The starting design is a 92-residue minibinder that sets three helices against its target, a DUF488 domain-containing protein.

Target sequence: MSEKLIYTAGTSNRSVEEFIDILKTYNIKTVIDVRSFPASKRFPHFSKDSLDEILKKEGFEYIYLGRELGGFRKGGYEAYMKTEEFKKGIEKLEEIARSSLSLFFCAEKLFFRCHRRFISEMLSERGWKVLHIVEKDRVFEHKQSIIHQKSFDFA

Starting binder: NEELTPEEKKEALAALQYDIRMFLNFLEQEIGGEITEEQADRVAGKMKDLLAIPKSEWEDTEEAHEARDKRQELIEEQMDKYSREIKEERNQ

Here is the predicted structure of the unmutated complex.
Amino acid sequence: MSEKLIYTAGTSNRSVEEFIDILKTYNIKTVIDVRSFPASKRFPHFSKDSLDEILKKEGFEYIYLGRELGGFRKGGYEAYMKTEEFKKGIEKLEEIARSSLSLFFCAEKLFFRCHRRFISEMLSERGWKVLHIVEKDRVFEHKQSIIHQKSFDFA
Amino acid sequence: NEELTPEEKKEALAALQYDIRMFLNFLEQEIGGEITEEQADRVAGKMKDLLAIPKSEWEDTEEAHEARDKRQELIEEQMDKYSREIKEERNQ
């Protein structure tokens, strides 16, 4: 509650039971859904209403912020990041995360292929420690080193 | 259309640069220490094709989702591989 710490993950092909196991492992209290389209034919229990019910039954809070922070944006997500709507979405996310240990998620396990990479960059710039949960025992801090700021020469 | 537009090429290159940097960041954390610029360049060169996500995988289809999941598994396998290789180089 006092430190700026937030987790992030993708649901990918996990069962809801696997996702809940991750939440319990890291003592997450609040789950923040940043999907633009919070429905899943592949995994019906990850649809917004089903997931909300399941998580609350397990003692978690579920909050949908897909309208504010979802990935599908006219003109691209980077342009959307410059809008007041995005800034208000980030402020809401921060408010939630300051009040309880939170995780924001989308469907994509490869975090850097989805809008979670942009949300993570913004939070890092705003002083948050952002932890990417790839697996139950594989967590990485979102940070930038001098070597990671270089450009690589590719064709 | 099988070719990327100029805007799509620019976005794909930026995404590749970002993905390589994120892969190297996670690799350093897996190893528990910084890697050298030579090691970073070597790993980046070997990872570029796997991290350069094909346009077909950008779609919101079952096939694209399955392909992205498989690519994630391959990326994690390479993480384990380079972690071991670089740890061995440090012990010399």

Binder helix 1 lies across the target's Phe111, Phe112 and Phe140 and, with helix 2, holds the target's tail at Phe152 and Phe154. Helix 3 forms salt bridges with target Arg42, Glu108, Lys109 and Arg138. All structures and outcomes here are predicted; none is measured.

## Variant 1

Ala15→Trp with Gln29→Phe is predicted to weaken binding greatly. Binder Ala15 only grazes target Arg117, while binder Gln29 hydrogen-bonds to the backbone of target Glu141, which a phenylalanine side chain cannot do. No reliable pose emerges, and either change could be responsible.

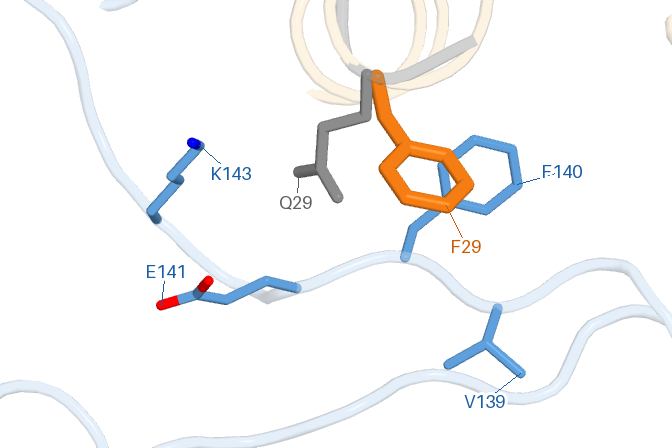
Gln29→Phe on the earlier pose, with the old side chain gray, the new one orange, and target Val139, Phe140, Glu141 and Lys143 blue. Dashes in these pictures mark polar contacts in a single prediction; the text goes by what most predictions agree on, which may be fewer bonds.

## Variant 2

Asp69→Glu is computed to be unfavorable. In helix 3, the aspartate hydrogen-bonds to target Ser12 and pairs with target Arg42. The variant's placement is uncertain, but with charge preserved, extra length is the likely problem.

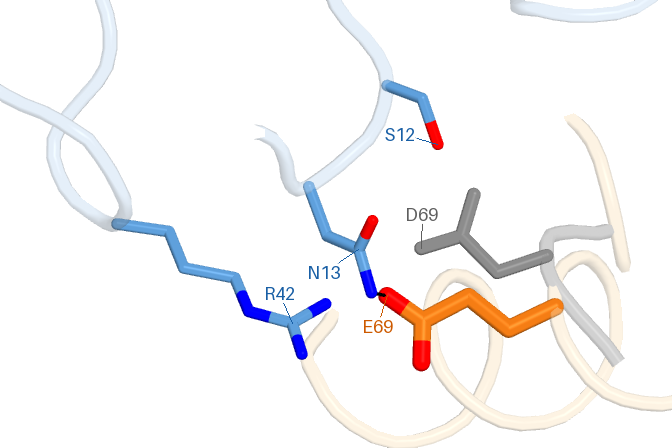
Asp69→Glu beside target Ser12, Asn13 and Arg42.

## Variant 3

Together, Glu28→Arg and Leu51→Lys are far inferior by the score. Binder Glu28 merely brushes the target's tail, whereas binder Leu51 rests on target Phe112. A charge against that ring may be costly, though no dependable pose confirms this.

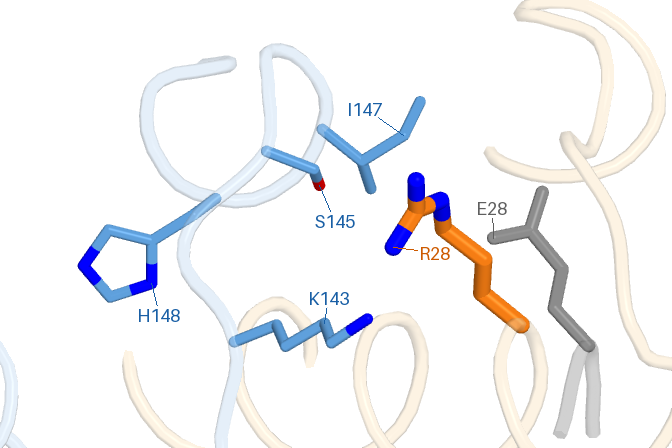
Glu28→Arg near target Lys143, Ser145, Ile147 and His148.

## Variant 4

Glu30→Trp plus Arg68→Asp is predicted to impair binding. The original residues form salt bridges with target Arg138 and Glu108, respectively. The new arrangement is unresolved, but both pairings are presumably lost, and aspartate could repel target Glu108.

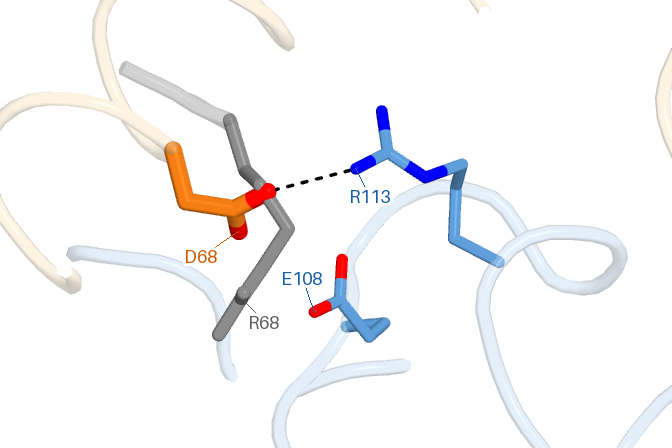
Arg68→Asp with target Glu108 and Arg113.

## Variant 5

Combining Asn25→Arg and Asp41→Glu is computed to be unfavorable. Binder Asn25 lies against target His148, and binder Asp41 pairs with target Lys150. Longer side chains may fit this tail poorly, although the variant cannot be placed confidently.

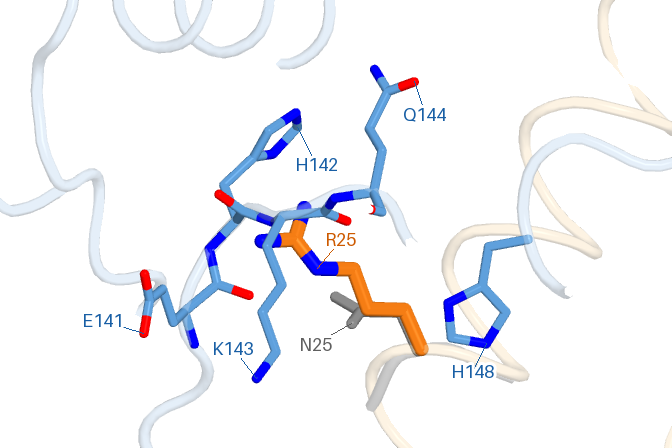
Asn25→Arg on the earlier pose, near target His142, Lys143 and His148.

## Variant 6

Glu57→Arg leaves predicted binding about the same. Neither side chain keeps a steady hold on the target from this loop. Nearby contacts shift, with binder Lys55 replacing binder Ile53 against target Arg113, but the change is not kept.

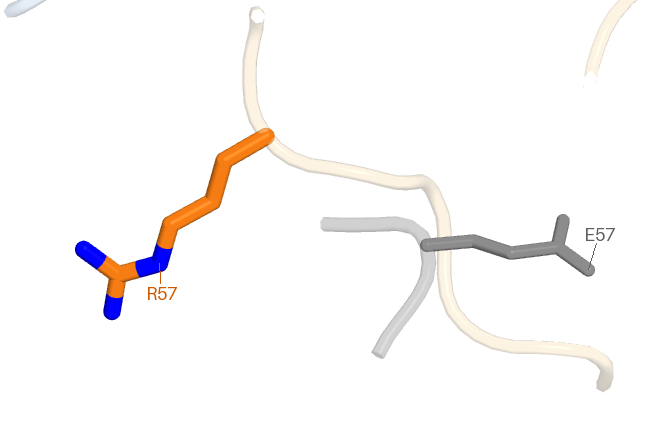
Glu57→Arg, with the old binder laid onto the new pose and no target residue close enough to draw.

## Variant 7

By the score, Gln29→Glu is inferior. The glutamine sits against target Phe140 and bonds to the backbone of target Glu141. No trustworthy pose results, but losing the amide's hydrogen-bond donor is a plausible cause. The start remains the best design so far.

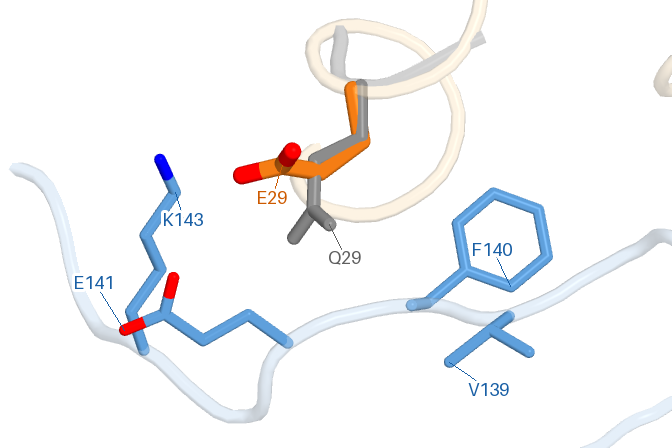
Gln29→Glu on the earlier pose, beside target Phe140, Glu141 and Lys143.

## Variant 8

Asp19→Gly with Asp60→Pro is predicted to strengthen binding greatly. Glycine gives up helix 1's salt bridge to target Arg117 and most of its position's contact with target Phe112. In the loop, proline settles against target Phe37 and Phe72, where aspartate had no lasting contact. This nonpolar packing may drive the gain, but neither change is tested alone. Both carry forward.

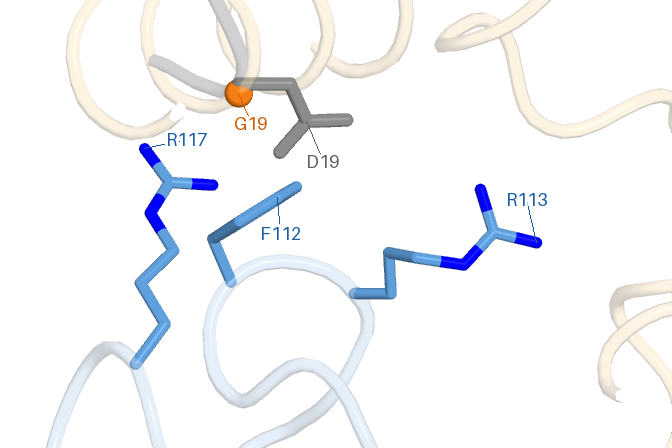
Asp19→Gly near target Phe112, Arg113 and Arg117.

## Variant 9

Asn25→Arg, now alone, is predicted to impair binding. This helix 1 position leaves target His148 for target Phe140 and a hydrogen bond to the backbone of target Lys143. Binder Phe26 and Gln29 lose some packing, suggesting that arginine unsettles its neighbours.

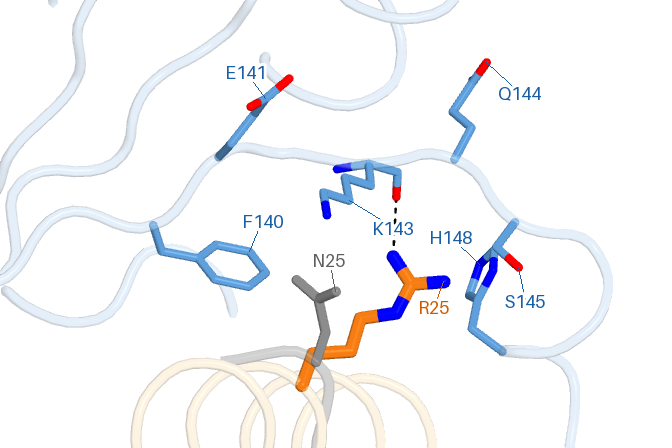
Asn25→Arg among target Phe140, Lys143 and His148.

## Variant 10

Ile53→Thr and Ile75→Arg together are computed to be highly unfavorable. Binder Ile53 leans on target Arg113 from the loop, and binder Ile75 meets target Leu110 from helix 3. More polar replacements may spoil this packing, though no reliable pose is available.

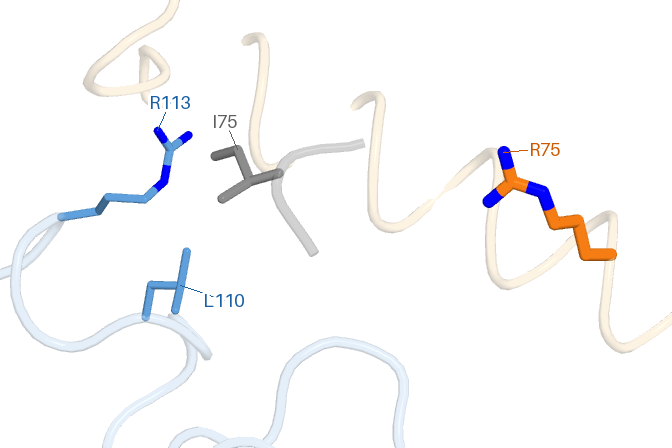
Ile75→Arg on the earlier pose, beside target Leu110 and Arg113.

## Variant 11

Phe26→Met is predicted to improve binding. On helix 1, the phenylalanine touches target Phe111, His132 and Phe140; methionine instead meets target Phe112 and Phe140. Its flexible, nonpolar chain may fit better among these rings. The change joins Gly19 and Pro60 in the best design so far.

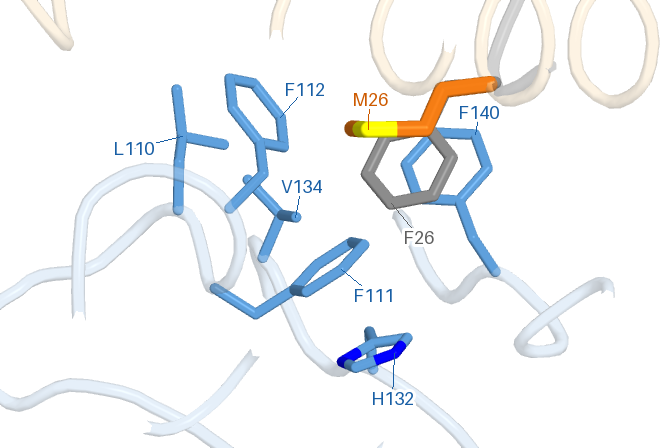
Phe26→Met among target Phe111, Phe112, His132 and Phe140.

## Variant 12

The variant carrying Ile53→Asn and Asp80→Glu is far inferior by the score. Asparagine scarcely reaches target Arg113, on which isoleucine rests, and glutamate loses the aspartate's salt bridge to target Arg138. Either loss could account for the drop.

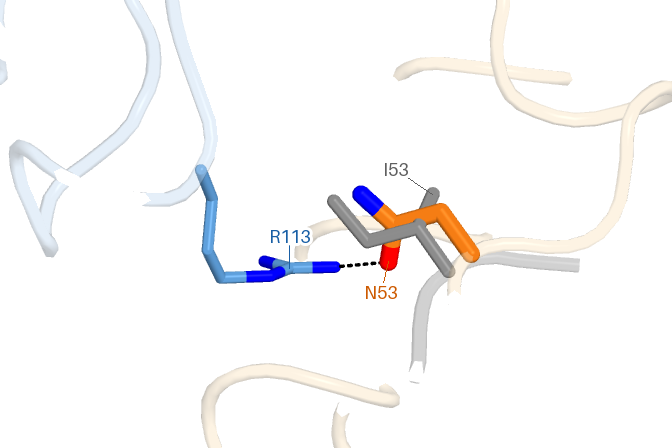
Ile53→Asn beside target Arg113.

## Variant 13

In this background, Gln29→Glu is predicted to weaken binding sharply. Glutamate stays against target Phe140 and gains a salt bridge to target Lys143, but loses the hydrogen bond to the backbone of target Glu141. The charge pair seems a poor substitute.

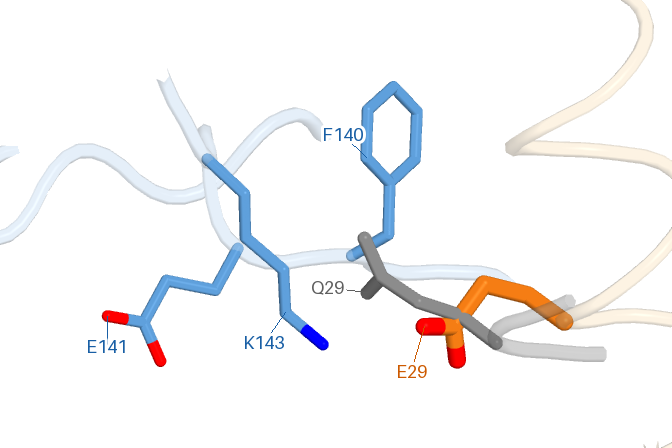
Gln29→Glu with target Phe140, Glu141 and Lys143.

## Variant 14

Glu73→Arg is computed to be unfavorable. The glutamate on helix 3 hydrogen-bonds to target Asn13, which arginine only skims. Binder Asp69 and Glu76 also lose packing, so the charge reversal may disturb this stretch of helix.

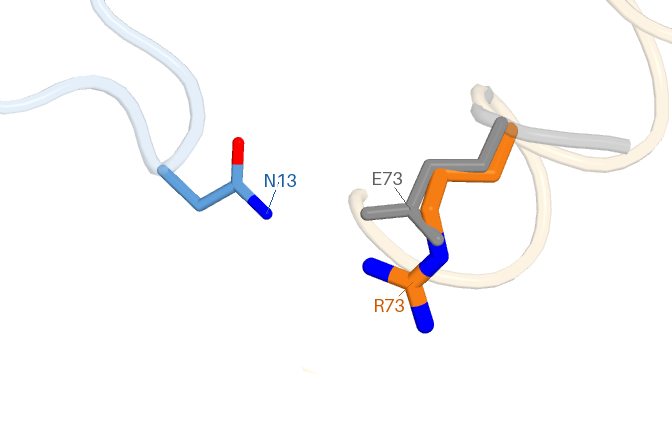
Glu73→Arg beside target Asn13.

## Variant 15

His65→Gln with Glu76→Leu is superior by the score. Histidine hardly meets the target, whereas glutamine hydrogen-bonds to target Glu108. Leucine forfeits salt bridges to target Lys109 and Arg138 but nestles against target Lys109, Leu110 and Val134, and removes a negative charge near target Glu135. Either change may supply the benefit, and both are kept.

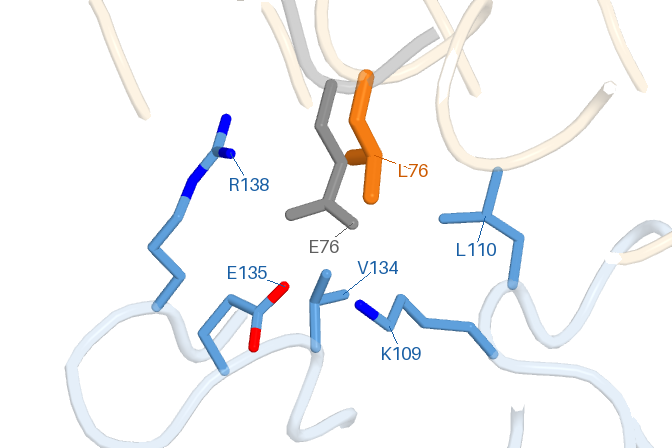
Glu76→Leu among target Lys109, Leu110, Val134, Glu135 and Arg138.

## What the predictions favor

The best design overall is variant 15, which carries Asp19→Gly, Phe26→Met, Asp60→Pro, His65→Gln and Glu76→Leu. It is far superior to the start by the score, and its interface is predicted with confidence.

Final binder: NEELTPEEKKEALAALQYGIRMFLNMLEQEIGGEITEEQADRVAGKMKDLLAIPKSEWEPTEEAQEARDKRQELILEQMDKYSREIKEERNQ

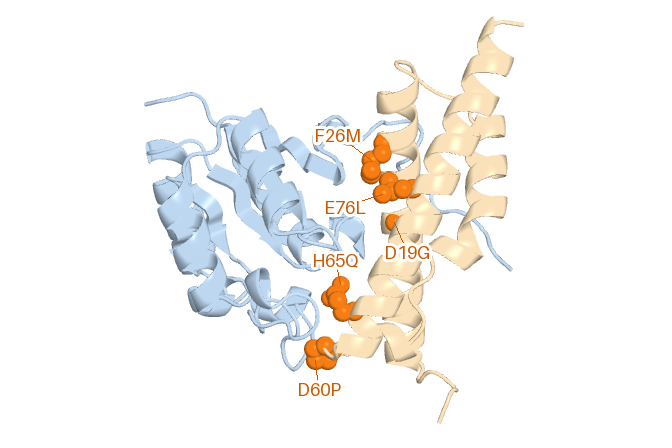
The final complex, with the target pale blue, the binder pale orange and side chains that differ from the start as orange spheres.

The predictions favor nonpolar cover for the target's hydrophobic patches. Binder Tyr18, Met22, Met26 and Leu51 cover the target's Phe111, Phe112 and Phe140 region, while binder Leu16, Ile20 and Leu24, never varied, meet the tail's phenylalanines. Binder Pro60 reaches target Phe37 and Phe72, binder Ile75 and Leu76 meet target Leu110, and binder Ile53 rests on target Arg113.

Around this packing, the models prefer closely matched polar groups on the binder: a neutral amide at 29 and perhaps 65, the shorter aspartate at 69, asparagine over arginine at 25, and glutamate over arginine at 73. Paired changes suggest, less firmly, keeping the salt bridges of binder Glu30, Asp41, Arg68 and Asp80, and avoiding polar replacements at 51, 53 and 75. The predictions also argue against lengthening an acid that already reaches its partner, or trading binder Gln29's hydrogen bond to the target backbone for a salt bridge.